The target was ribosomal RNA large subunit methyltransferase H from Veillonella.

Target sequence: MKFSIYCIGKLKEPYLREGVAEFVKRLQPYGGVTITELPESKLGDKPSPSDKQKALYDEGQRLLKYCNPQAFVVLLDVYGKQMSSEELAKRISELEVQGHSEMIFFIGGAFGVSEELRQRAQWKLSISPMTFTHQMVRLVLVEQLYRACKINRNEPYHW

Starting binder sequence: HSSASSEELLDELEREIDERQEELYEAFKEYAKQNYGIDIGLSAEEVIRRFENKEYESDGQFVAYILLYHAYDQFKNEKEALRELRRQ

Here is the predicted structure of the unmutated complex.
């Protein structure tokens, strides 16, 4: 399974970049992961609700344009389904058996995601019961994908 | 301008920062417990020291310490800004 992560904005802290880079490196033997960072929308100091909705729509359309139409699409959403690492690993394995070769994970920005992007997502996944920042969600996601690969190959994961 | 004194407003802002920091710390501790089986009984200061010195023995500790370090770093500038206002 190839993993693709699409997210809004950059990792601002060096230790977050280091943490994400380590698990990206570790994922290489398992099919790898690519991370695509899209620019944050610039709304000025006092965006109206309609300014926010337009920014979300534009972000969603950019993400959908880059989306491989055959990929299985997952949205990271705090109200999504929480899964154990074992459940996530099982679901990934089931998708491979069903003939999927790519999973795309979307991480929205500070204003959330467009309704069009929500409707395109085939799963809505929660990796935390709390609102993590989109930068923290990125780190947690790459680690969880690595752990799922280890579980699916019956390899030890070092806690 | 509100009728609250400047000191009362600064006290309220500090409580709000502390509450957000505590929520984030508890979220990260709960995440480490549920996902790595790690019960972090260390102080924030000890976690920060261990992370900066690369004193972690597992991938779970590595991620947990990064998350807790980020929580510390995220609120550090806000708390310093309040200390400067109190000195004026």
């Amino acid at each position: 399974m190839k993993f693709s992560i699409y997210c809004i904005g950059k990792l601002k802290e060096p230790y977050l970049r280091e943490g994400v880079a380590e698990f990206v490196k570790r994922l290489q033997p398992y099919g790898g992961v690519t991370i695509t960072e899209l620019p944050e929308s610039k709304l000025g100091d006092k965006p109206s609700p309609s300014d926010k909705q337009k920014a979300l729509y534009d972000e969603g359309q950019r993400l959908l344009k880059y989306c491989n139409p055959q990929a299985f699409v997952v949205l990271l959403d705090v109200y999504g389904k929480q899964m154990s690492s074992e459940e996530l690993a099982k679901r990934i394995s089931e998708l491979e058996v069903q003939g999927h070769s790519e999973m795309i994970f979307f991480i929205g920005g500070a204003f959330g995601v467009s309704e069009e992007l929500r409707q395109r997502a085939q799963w809505k996944l929660s990796i935390s019961p709390m609102t993590f920042t989109h930068q923290m969600v990125r780190l947690v996601l790459v680690e969880q994908l690595y752990r799922a690969c280890k579980i699916n190959r019956n390899e030890p994961y070092h806690w | 301008h509100s009728s609250a004194s400047s000191e009362e407003l600064l006290d309220e802002l500090e409580r709000e920062i502390d509450e957000r920091q505590e929520e984030l710390y508890e979220a990260f501790k709960e995440y480490a417990k549920q996902n790595y089986g790690i019960d972090i009984g260390l102080s924030a200061e000890e976690v920060i020291r261990r992370f900066e010195n690369k004193e972690y023995e597992s991938d779970g500790q590595f991620v947990a310490y990064i998350l807790l370090y980020h929580a510390y770093d995220q609120f550090k500038n806000e708390k310093e800004a309040l200390r400067e206002l109190r000195r004026q």

All structures here were computer models of target and binder together, so every binding outcome was a prediction rather than a measurement.

The first candidate combined Y36S, S58Y and F62L, and it was far less likely to bind than the starting design, by the model. Y36, on the binder's first helix, had hydrogen-bonded to the target's E143 and rested against W159. Loop residue S58 had bonded to the W159 backbone, and F62, on the third helix, had covered the target's G19, E22 and F23. The variant could not be placed reliably. Losing two aromatic rings and crowding the loop were plausible causes, but they could not be separated.

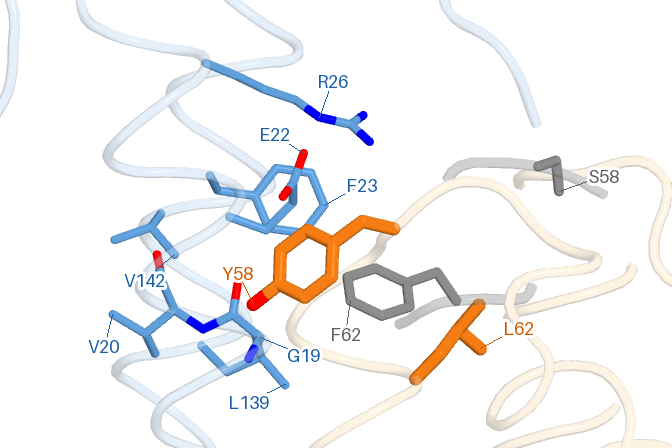
S58Y and F62L laid onto the earlier pose near the target's G19, E22, F23 and R26, with old side chains gray, new ones orange and target residues blue. These views use one predicted model apiece and draw its polar contacts as dashes; the text follows the consensus of the predictions, so the two can differ.

G60A, L67F and Y69R, all on the third helix, together underperformed the starting design in silico. Alanine at 60 leaned more fully on the target's W159, the ring at 67 touched L139 and V140 where leucine had touched M136 and V140, and arginine at 69 stayed against Y15. Binder H70 gained a hydrogen bond to T133, but D59 lost its backbone bond to H158 and V63 left E143. The added bulk may have shifted the helix.

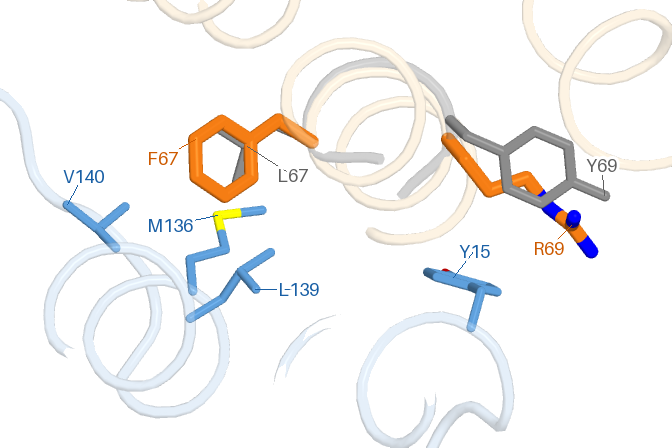
L67F and Y69R beside the target's Y15, M136, L139 and V140.

E23R left predicted binding about where it was. Neither side chain at this first-helix position kept a lasting contact with the target, which probably explained why reversing the charge mattered so little.

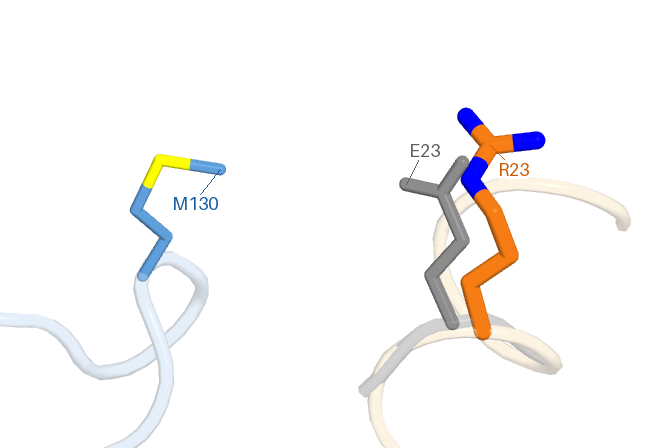
E23R with the target's M130.

With V63L, I66P and L67V, the binder was expected to be much weaker, and the model found no dependable arrangement for the complex. The original residues formed a hydrophobic stripe along the third helix, with V63 on the target's F23 and E143, I66 on L139, and L67 on M136 and V140. Proline disrupts a helix's backbone hydrogen bonding and was the natural suspect, although it was never tested alone.

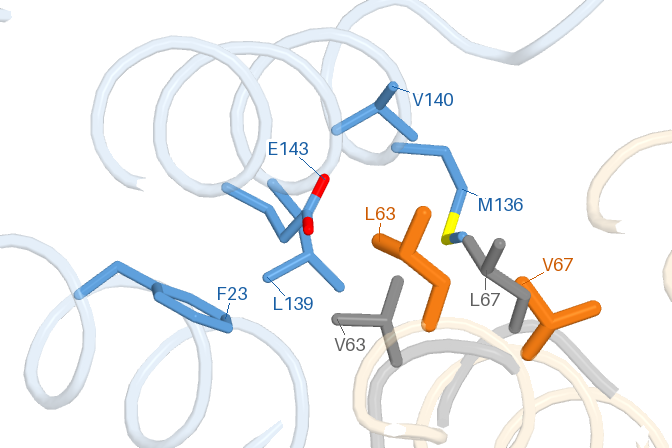
V63L and L67V near the target's F23, M136, L139, V140 and E143.

The candidate carrying Y31H, N35S and I66W also underperformed in silico. On the first helix, Y31 had lain against the target's F132 and V140 and hydrogen-bonded to Q144, while N35 had made a backbone-mediated bond with R147. The new pose was too uncertain to interpret. Histidine may have been too polar for that patch, or tryptophan too large to replace I66 against L139.

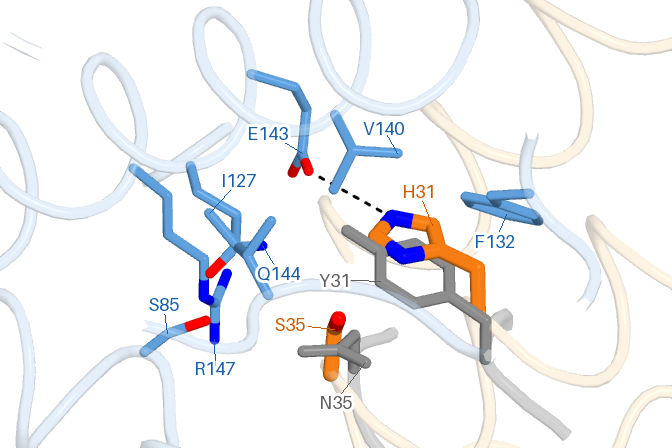
Y31H and N35S near the target's I127, F132, V140, Q144 and R147.

L24Q, N35L and Y69K gave a binder expected to be stronger than the start, and it became the current lead. Position 24 made no persistent contact before or after, and lysine at 69 rested on the target's Y15 as tyrosine had. Leucine at 35 traded the R147 hydrogen bond for nonpolar contact with V140, while binder Y31 moved off V140 toward S128 and M130. Binder I66 also reached Y15, though H70 lost its hydrogen bond to that residue. Better hydrophobic coverage was a reasonable explanation, but no single substitution could be credited.

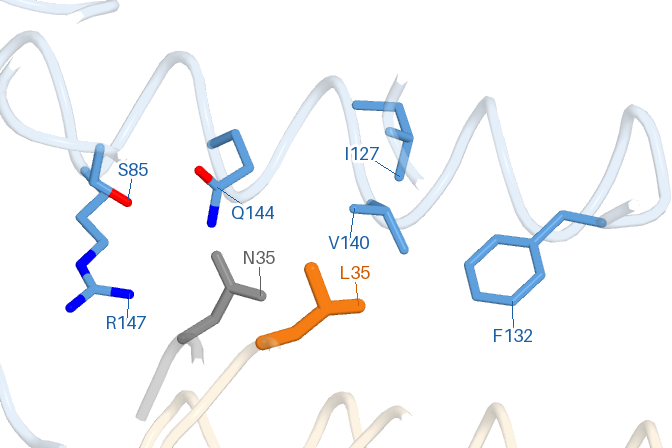
N35L among the target's I127, F132, V140, Q144 and R147.

H70Y performed on a par with the current lead in silico and was not kept. The histidine had touched the target's Y15, L16 and M136 and hydrogen-bonded to T133. The longer tyrosine extended to E13 and Q135 and moved the hydrogen bond to Q135, while binder Y36 lost touch with W159. A wider footprint did not by itself improve the prediction.

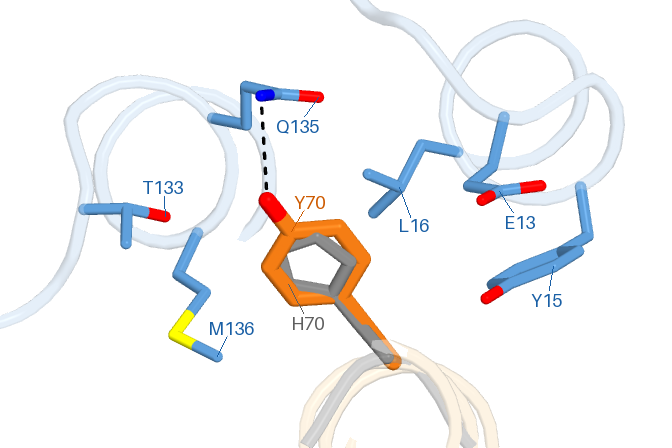
H70Y with the target's E13, Y15, L16, T133, Q135 and M136.

The model judged L35I, E57H and F62T less likely to bind than the current lead. Isoleucine at 35 left the target's V140 and only grazed Q144, and loop position 57 stayed out of contact. Threonine at 62 lost phenylalanine's hold on G19, E22 and F23. Binder A27 gained contact with M130, but Y36 parted from W159 and K76 lost a salt bridge to E13. Glycine leaves room on a helix surface for a broad ring, which a small polar residue probably could not fill.

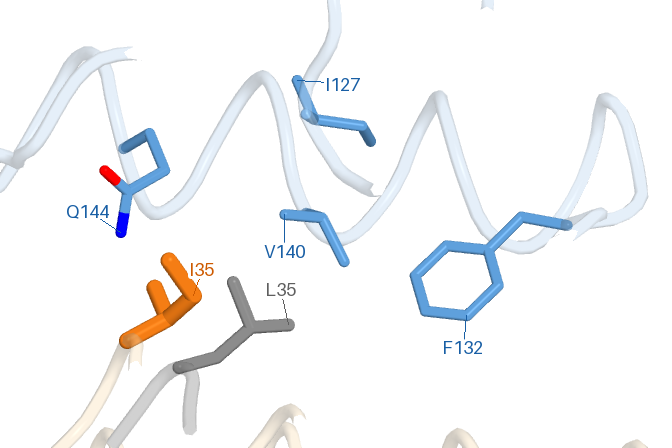
L35I near the target's I127, F132, V140 and Q144.

Pairing F28I with H70Y outperformed the current lead in silico, and both were carried forward. Isoleucine on the first helix kept phenylalanine's contacts with the target's F132 and M136, and Y70 again spread from E13 to M136. Binder Q24 now met M136, Y31 returned to V140, and L67 reached F132, although the K76 salt bridge to E13 was lost. Since H70Y alone had been neutral, the gain pointed to F28I, by itself or in concert with the tyrosine. The smaller side chain may have let its neighbors settle closer.

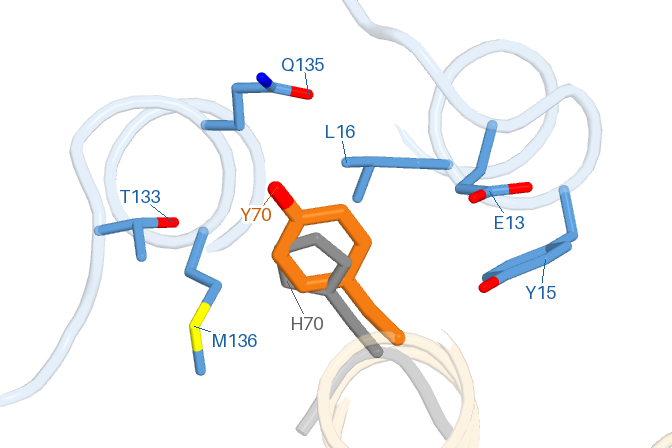
H70Y against the target's E13, Y15, L16, Q135 and M136.

Q24M with L67R was expected to be a far weaker binder than the current lead. Glutamine at 24 had touched the target's M136 and, in this comparison, bonded to the T131 backbone, whereas methionine lay against M130. Arginine at 67 still met F132 and M136 but lost L139. Despite some new contacts elsewhere, binder I28 and Y31 both came off F132. Putting a charge into this hydrophobic patch seemed the likelier cause, though the substitutions were not separated.

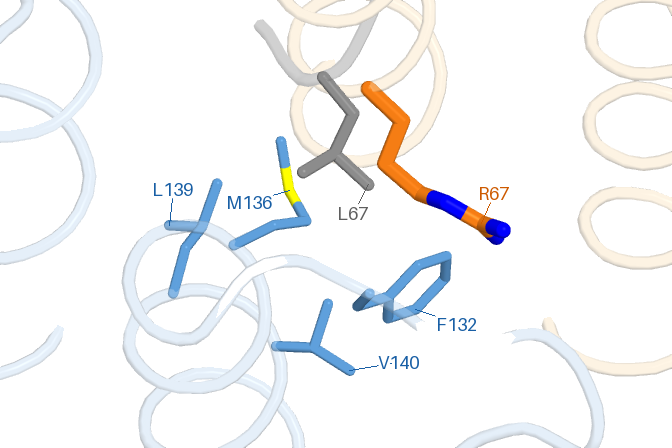
L67R beside the target's F132, M136, L139 and V140.

Q34R made no appreciable difference in silico. Like glutamine, arginine at this first-helix position found no stable partner on the target.

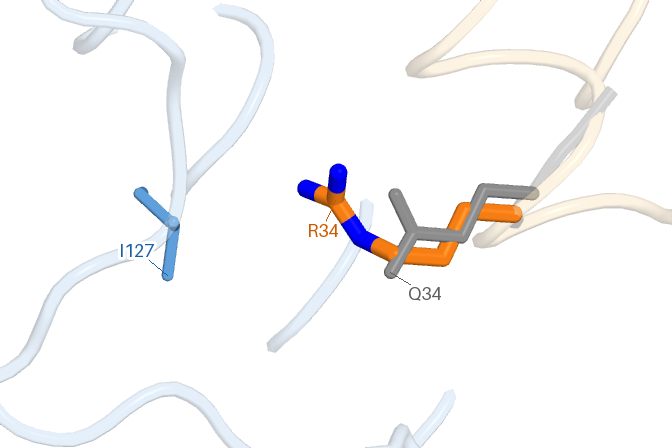
Q34R with the target's I127.

Y31L was more likely to bind, by the model, and joined the current lead. Leucine preserved tyrosine's contacts with the target's F132 and V140 and added I127. Nearby, binder A27 reached F132 and L35 reached Q144, while I28 let go of M136 and L67 of F132. This substitution stood alone, so the gain was its own. A compact aliphatic side chain apparently fitted this nonpolar site better than a long ring tipped with a hydroxyl.

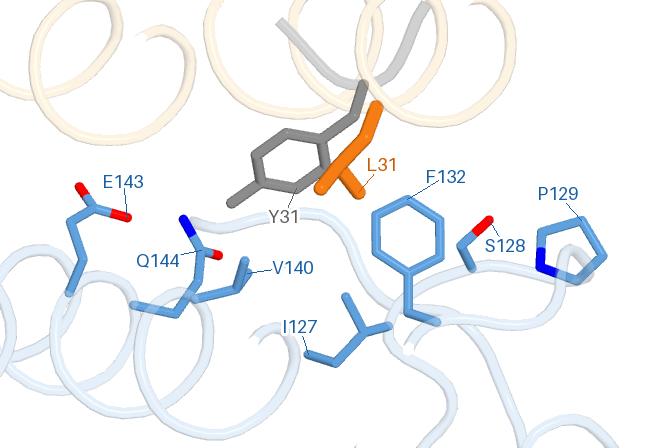
Y31L among the target's I127, F132, V140 and Q144.

A64V and D73T, both on the third helix, roughly matched the current lead in silico and were set aside. Position 64 did not engage the target. Threonine at 73 removed a negative charge near the target's E13, but it also gave up aspartate's hydrogen bond to Y15, and binder L31 slipped from I127. These effects may have canceled.

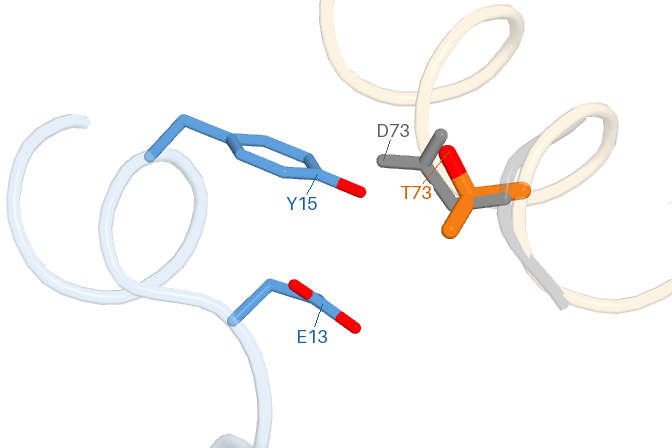
D73T near the target's E13 and Y15.

The combination of I28V, F51Y and K69R underperformed the current lead in silico. Valine at 28 only brushed the target's F132, which isoleucine had contacted properly. Tyrosine at 51, on the second helix, stayed on Y15 and added a hydrogen bond to E18, and arginine at 69 also remained on Y15. Binder S58 gained a bond to the W159 backbone. The new hydrogen bonds may not have repaid the thinner packing at F132, though the responsible substitution was not isolated.

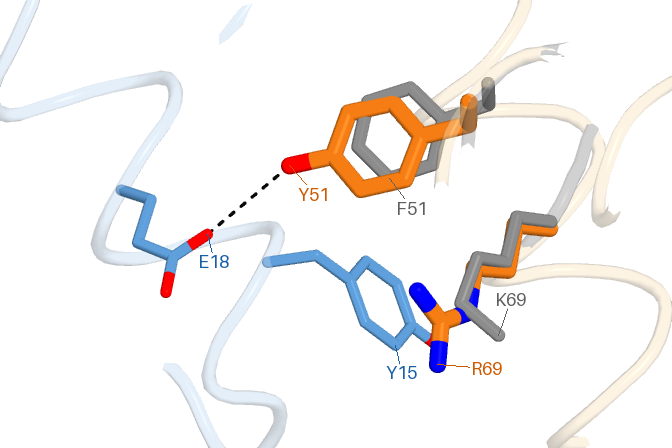
F51Y and K69R with the target's Y15 and E18.

N77R was expected to bind about as well as the current lead and was not retained. Asparagine at this third-helix position had no regular contact, whereas arginine formed a salt bridge with the target's E13. Such a pair at the edge of an interface competes with water, which may explain the lack of benefit.

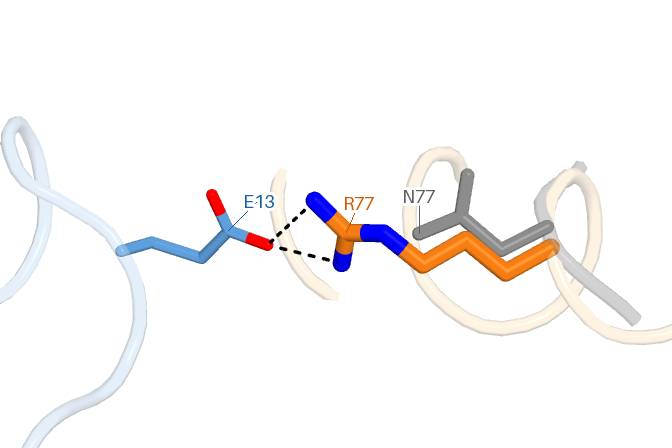
N77R and the target's E13.

The best design overall carried L24Q, F28I, Y31L, N35L, Y69K and H70Y. It far outperformed the start in silico, with a confidently modeled interface.

Final binder sequence: HSSASSEELLDELEREIDERQEEQYEAIKELAKQLYGIDIGLSAEEVIRRFENKEYESDGQFVAYILLKYAYDQFKNEKEALRELRRQ

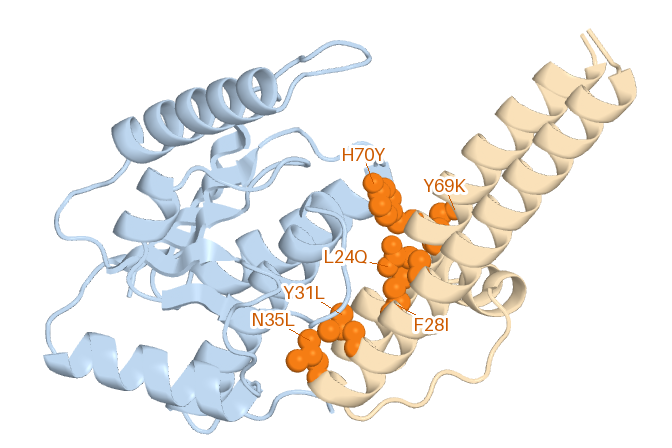
The final complex, with the target pale blue, the binder pale orange and side chains that differ from the start as orange spheres.

For this target, the predictions favored well-fitted hydrophobic packing from the binder's first and third helices. On the first, that meant isoleucine at 28 and leucine at 31 around the target's F132, with L31 also reaching I127 and V140, and leucine at 35 beside Q144. On the third, it meant a phenylalanine ring at 62 over G19 and F23, and aliphatic V63, I66 and L67 across L139 and M136. Binder F51, K69 and Y70 surrounded the target's Y15, while Y36 bonded to E143 and D59 paired with R26. Support was most direct for positions 31 and 28, since the others were changed only in groups, were neutral alone or went untested.

The predictions argued against designs with proline in the third helix, a charge at 67, or smaller side chains at 36 and 62, although each came with other substitutions. Adding arginine at peripheral positions 23, 34 or 77 brought no predicted gain, even when it formed a salt bridge.